The target is an MGMT family protein from Glycomycetaceae.

Target sequence: MQEHEWSEQVEEVLNRLPEGTWTSYGELAELVGTGPRQVARFLAQGYGVANAFRVLRSNGTVSDGFRWSNPTYPDVHDALRCAGIRLSTNRVADSAQRLDAEELRELLKPDFEAHS

Starting nanobody, numbered sequentially along the chain: QVQLVESGGGLVQTGGSLRLSCAASGRTFSIDVMGWFRQAPGKEREFVSSINLKWNLKFYANSVKGRFTISRDNAKNTVYLQMNSLKAEDTAVYYCAATENGSIRLRSPEEADYWGQGTQVTVSS

Every structure and binding effect described here is computed, and none is measured.

The first variant, K58H/F59Q, changes the binder's CDR2 loop, where K58 forms a salt bridge with target D111 and F59 rests against target E103. Would it be a stronger or a weaker candidate for binding?

Result: Stronger, the prediction suggests, and it becomes the parent sequence. H58 hydrogen-bonds to target E106, including through the backbone, and Q59 hydrogen-bonds to target E103. Polar partners probably suit these acidic helix residues, though neither replacement can be credited alone.

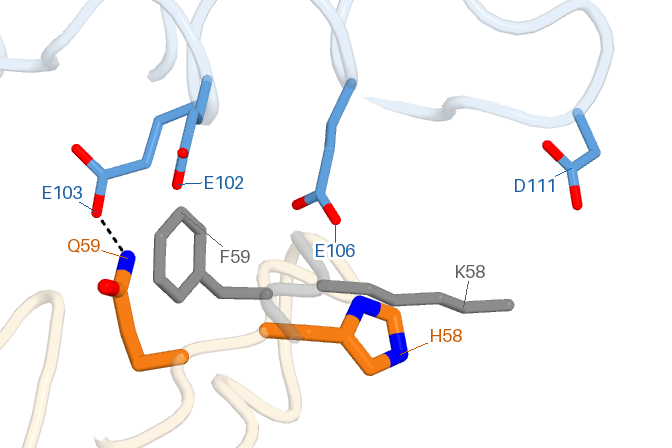
K58H/F59Q near target E102, E103, E106 and D111, with old side chains gray, new ones orange and target residues blue. Here and below, any dashes link polar atoms that lie close in one sampled model; the description keeps to bonds found in a majority of the models.

Binder Q59 now hydrogen-bonds to target E103. In CDR3, binder R105 forms a salt bridge with the same glutamate and hydrogen-bonds to the backbone of target A96 and R98. With a budget only for variants that improve binding, does Q59N/R105L qualify?

Result: It doesn't; predicted binding falls sharply, and the parent stays. No reliable pose emerges. Leucine cannot supply arginine's charge or side-chain hydrogen bonds, and the shorter asparagine may not reach the glutamate.

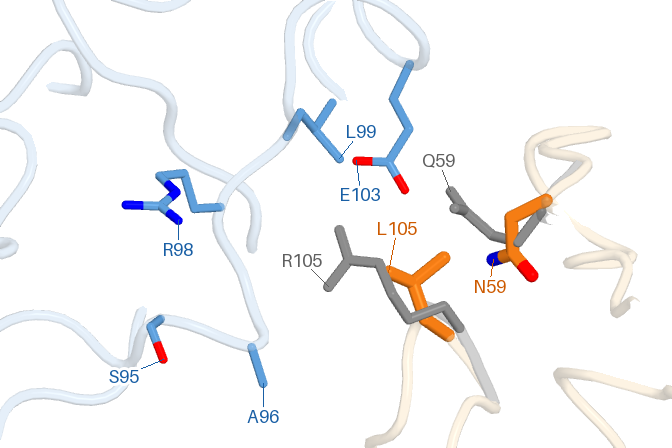
Q59N/R105L laid onto the parent's pose, near target A96, R98 and E103.

Binder K54, in CDR2, only grazes target E113, H115 and S116, while I104, in CDR3, sits against target T21, Q97 and L99. Might K54M/I104V be expected to bind more poorly?

Result: Yes, much poorer binding is expected, with no dependable placement on the target. Methionine removes a positive charge near an acidic tail and valine trims a side chain, but the contacts do not show which matters.

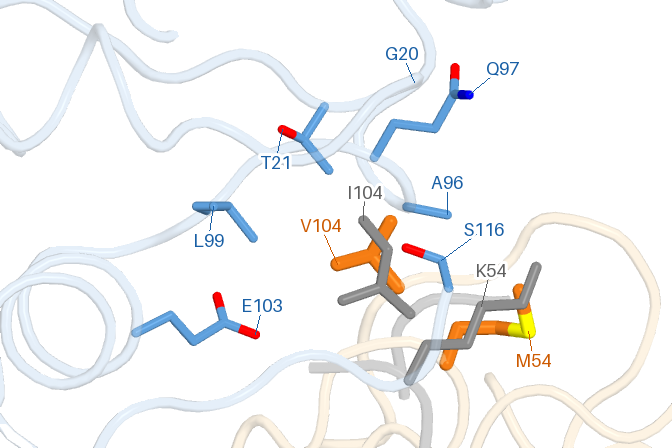
K54M/I104V with target T21, Q97, L99 and S116.

Binder L57, in CDR2, leans on target E106, and binder R105 holds target A96, R98 and E103. Is L57M/R105S likely to hurt the interaction?

Result: Yes, it likely hurts a great deal, and the model cannot settle on a pose. Serine is too short and uncharged to take over arginine's links, a plausible cause, although the flexible methionine may contribute.

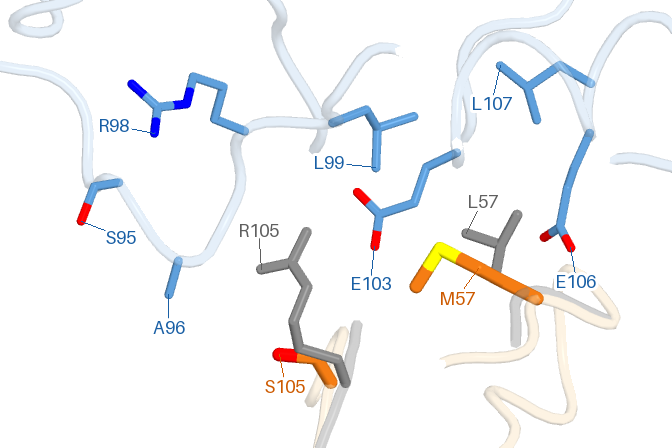
L57M/R105S overlaid on the parent's pose, beside target A96, R98, E103 and E106.

L57S/I104Y alters the binder leucine touching target E106 and the isoleucine touching target T21, Q97 and L99. Does predicted binding survive intact?

Result: No, it weakens greatly, and the binder's position becomes uncertain. Serine gives up the leucine's nonpolar surface, while tyrosine may be too bulky for the isoleucine's place.

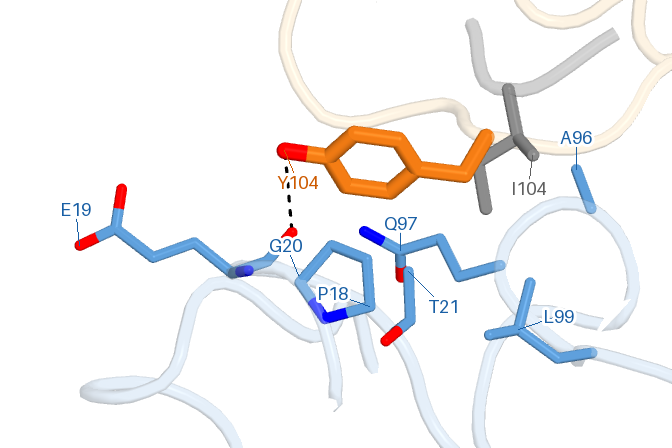
I104Y among target P18, T21, Q97 and L99.

Binder S103 and R107 lie in CDR3, and neither has a lasting contact with the target. Would S103P/R107V be a stronger or a weaker candidate?

Result: Much stronger, by prediction, and it is the new parent sequence. P103 and V107 make no steady contact either, but other binder residues adjust: L57 trades target E106 for L107, and I104 trades target Q97 for P18. Proline restricts the backbone and may hold the loop in a useful shape, though valine's share is unknown.

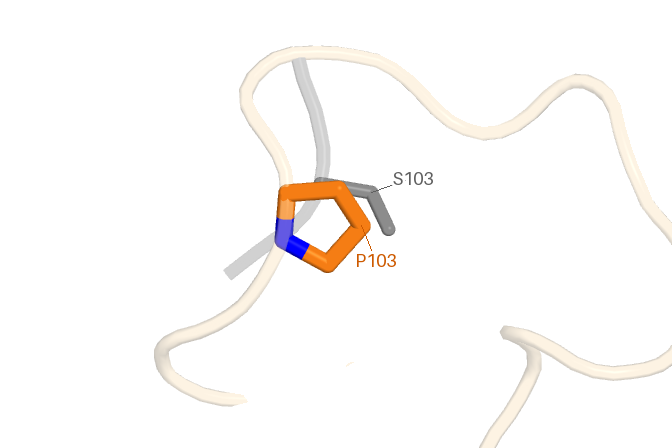
S103P, with no target residue close enough to be drawn.

In this parent, binder H58 rests on and hydrogen-bonds to target E106, and binder I104 touches target P18 and T21. If only gains in binding are worth keeping, does H58N/I104K qualify?

Result: It doesn't; computed binding drops steeply, and no trustworthy pose is found. Asparagine may not reproduce histidine's fit against the glutamate, and lysine brings a charge to a largely nonpolar contact.

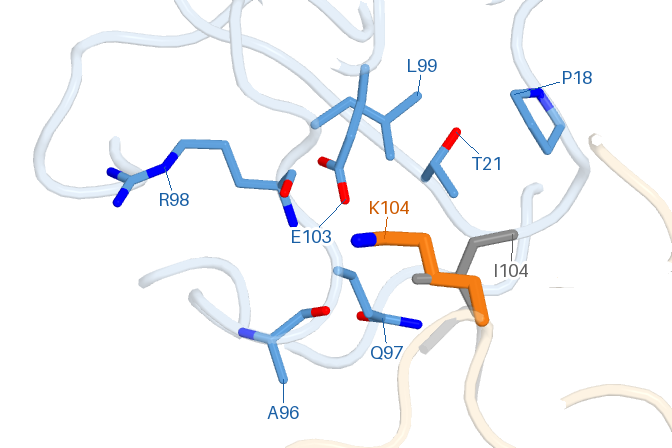
I104K placed on the parent's pose, near target P18, T21 and L99.

Binder H58 and Q59 hydrogen-bond to target E106 and E103, respectively. Might H58R/Q59F be expected to bind more poorly?

Result: Yes, far poorer binding is expected, although a pose does form. R58 makes a salt bridge with target E106, F59 lies against target E103, and binder L57 moves from E103 to E106. The salt bridge apparently cannot make up for the lost hydrogen bonds, and phenylalanine has no polar group to offer a carboxylate.

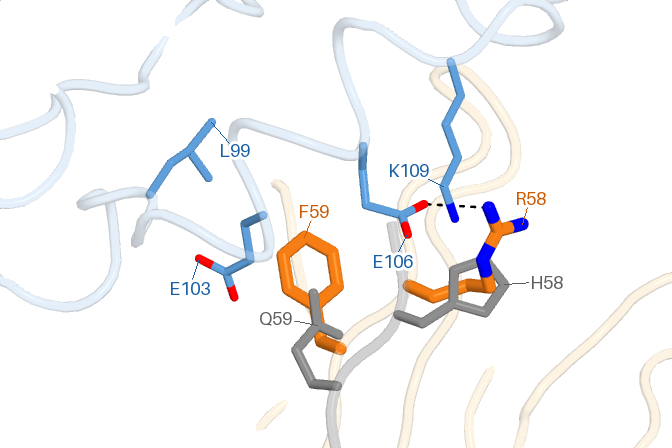
H58R/Q59F facing target L99, E103, E106 and K109.

Binder L57 nestles against target E103 and L107, and binder I104 against target P18 and T21. Is L57M/I104R likely to harm the interaction?

Result: Yes, the predicted harm is severe, leaving no convincing pose. Arginine may be too long and charged for this spot. Methionine has also appeared in an earlier unfavorable pair, so it cannot be assumed harmless.

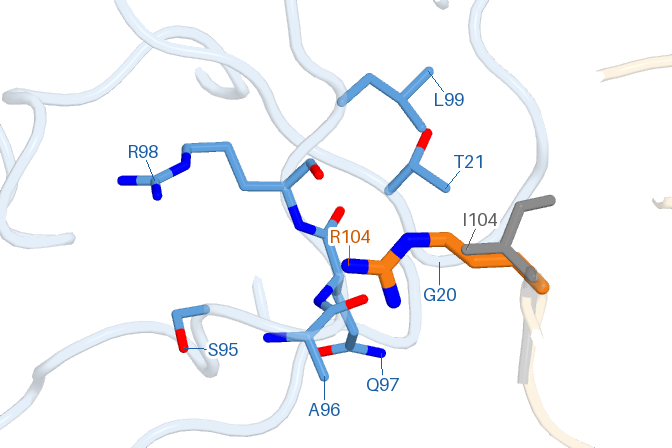
I104R superposed on the parent's pose, near target T21, Q97 and L99.

In the binder's CDR2, W55 lies against target P18 and A114, and L57 against target E103 and L107. Does modelled binding survive W55D/L57R intact?

Result: No, it weakens drastically, and the complex is left unresolved. Both replacements turn a hydrophobic side chain into a charged one. Aspartate probably loses the broad contact that tryptophan's ring makes with proline, and it adds negative charge near an acidic surface.

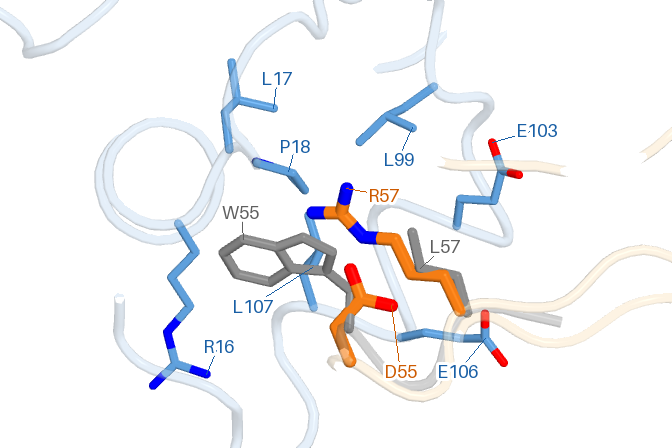
W55D/L57R laid onto the parent's pose, with target P18, E103, E106 and L107.

K54R/L57R replaces the binder lysine that brushes target E19, A114 and S116, along with the leucine on target E103 and L107. Would it be a stronger or a weaker candidate?

Result: Far weaker, the computation suggests, with no clear docking position. K54R keeps its charge, so suspicion leans toward L57R. Even with glutamates nearby, this position may need nonpolar packing more than a positive charge.

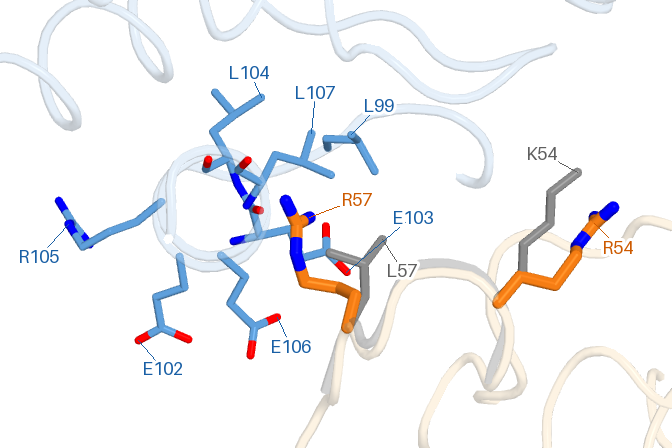
K54R/L57R overlaid on the parent's pose, beside target L99, E103, E106 and L107.

Binder L57 touches target E103 and L107, and binder Q59 hydrogen-bonds to that same E103. On a budget reserved for improved binding, does L57H/Q59Y qualify?

Result: It doesn't; predicted binding is far lower, and no pose can be trusted. Histidine's polar ring may be a poor substitute for leucine. Tyrosine can still donate a hydrogen bond, and this pair does not reveal its separate effect.

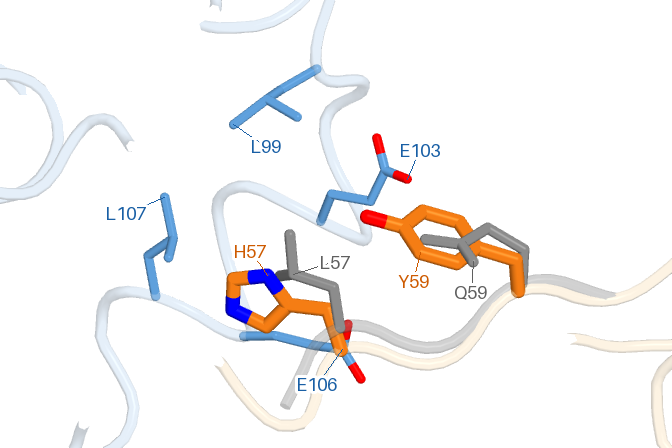
L57H/Q59Y set on the parent's pose, near target L99, E103, E106 and L107.

Binder K54 skims target E19, A114 and S116, while binder R105 bonds to the backbone of target A96 and R98 and pairs with target E103. Might K54M/R105F be expected to bind more poorly?

Result: Yes, much poorer binding is expected, and the binder finds no definite seat. Two positive charges disappear opposite an acidic surface, and phenylalanine has arginine's bulk without its hydrogen bonding, which likely matters.

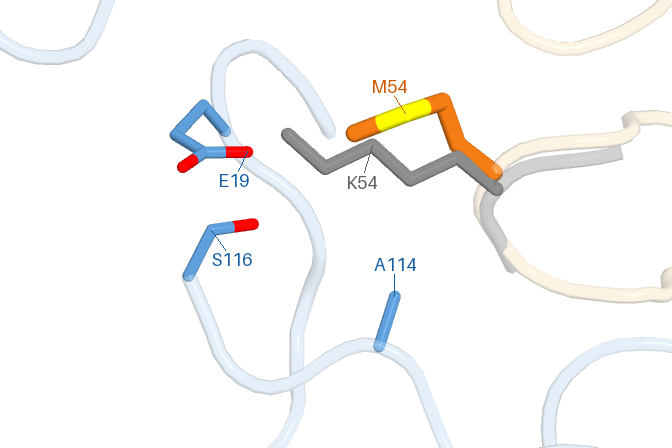
K54M laid onto the parent's pose, near target E19, A114 and S116.

K54T/W55H/N56R rewrites a stretch of the binder's CDR2. W55 rests on target P18 and A114, whereas K54 only brushes target E19, A114 and S116, and N56 hardly reaches target E106. Is the interaction likely to suffer?

Result: Yes, it likely suffers badly, with no credible pose. Shrinking tryptophan to histidine removes the most substantial contact surface of the three, making it a reasonable but unproven suspect.

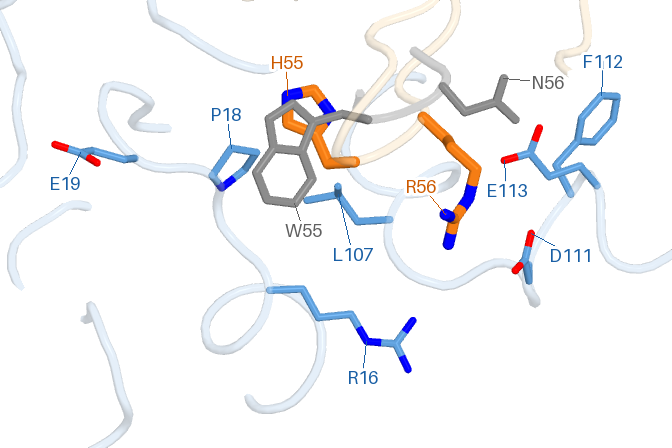
W55H and N56R with target P18, E19, D111, F112 and E113.

In CDR3, binder I104 meets target P18 and T21, and binder R105 links target A96, R98 and E103. Does predicted binding survive I104T/R105Y intact?

Result: No, it weakens sharply, and the placement is doubtful. Tyrosine can hydrogen-bond but cannot form arginine's salt bridge. That loss could explain the outcome, so little can be concluded about threonine.

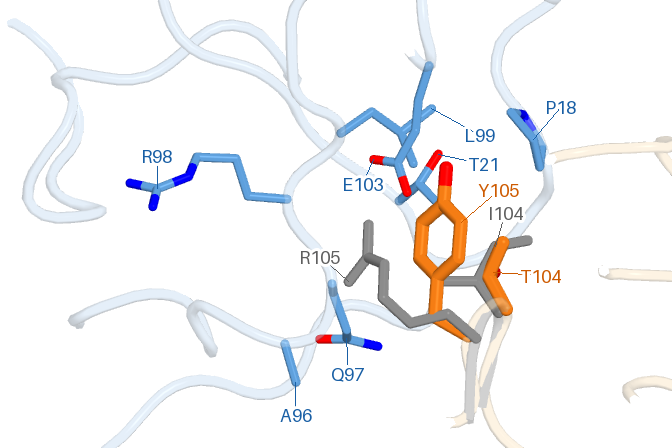
I104T/R105Y superposed on the parent's pose, near target P18, T21, A96, R98 and E103.

Binder H58 hydrogen-bonds to target E106, and binder I104 contacts target P18 and T21. Would H58D/I104L be a stronger or a weaker candidate?

Result: Much weaker, according to the prediction, which yields no firm pose. Aspartate would face a glutamate, so charge repulsion may outweigh any effect of reshaping isoleucine into leucine.

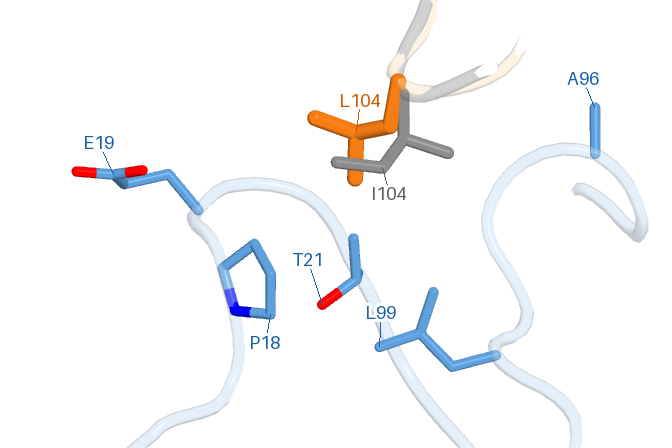
I104L placed on the parent's pose, near target P18, T21 and L99.

Binder Q59 hydrogen-bonds to target E103. In CDR3, binder T99 has no steady target contact, while I104 touches target P18 and T21. With room only for variants that improve binding, does Q59Y/T99V/I104S qualify?

Result: It qualifies; predicted binding rises greatly, and it becomes the parent sequence. Y59 both hydrogen-bonds to target E103 and lies against it, while V99 and S104 have no steady target contacts. The pose shifts: binder W55 gains target T21 and L99, binder N56 gains target F112, and binder L57 leaves target L107. The small serine may free space for the tryptophan, but no replacement is tested alone. Tyrosine's presence here also points toward L57H as the trouble in L57H/Q59Y.

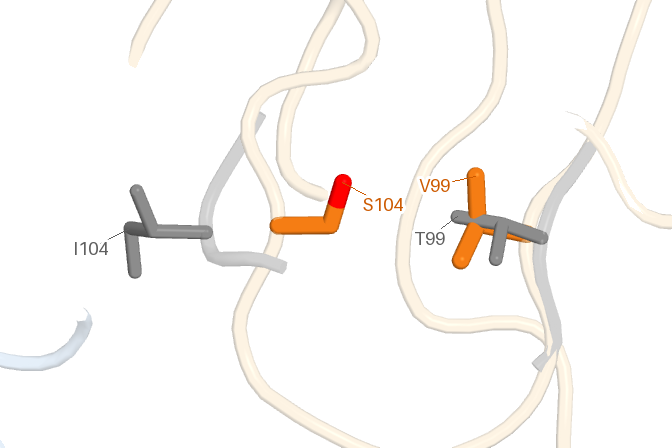
T99V and I104S, with the old binder laid onto the new pose and no target residue close enough to be drawn.

This variant is the best overall, with a confidently modelled interface and far better predicted binding than the start. It carries K58H/F59Y/T99V/S103P/I104S/R107V.

Final sequence: QVQLVESGGGLVQTGGSLRLSCAASGRTFSIDVMGWFRQAPGKEREFVSSINLKWNLHYYANSVKGRFTISRDNAKNTVYLQMNSLKAEDTAVYYCAAVENGPSRLVSPEEADYWGQGTQVTVSS

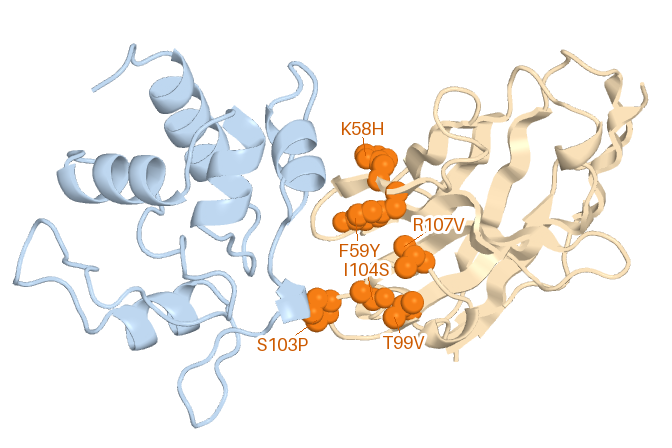
The final complex, with the target pale blue, the binder pale orange and side chains that differ from the start as orange spheres.

The predictions favor a binder that gives the target's acidic helix well-placed polar partners. Binder H58 hydrogen-bonds to target E106, Y59 offers target E103 both a ring and a hydrogen bond, and framework K65 pairs with target E102. Binder R105 joins target E103 to the backbone of A96 and R98.

Beside these, the predictions favor hydrophobic packing: a large aromatic at binder 55 against target P18, T21, Q97 and L99, and leucine at binder 57 against target L99, E103 and E106. Binder N56 hydrogen-bonds to the target's tail at E113 and H115, and framework R72 rests on H115. In CDR3, the favored combination has P103, which ends up against target A96 and Q97, a small S104, and valines at 99 and 107.

Replacing binder W55, L57 or R105 looks best avoided, as do an acid at 58 and long charged or aromatic side chains at 104. Replacements of K54 also appear only in unfavorable variants. Since every variant combines replacements, these preferences remain inferences about each individual position.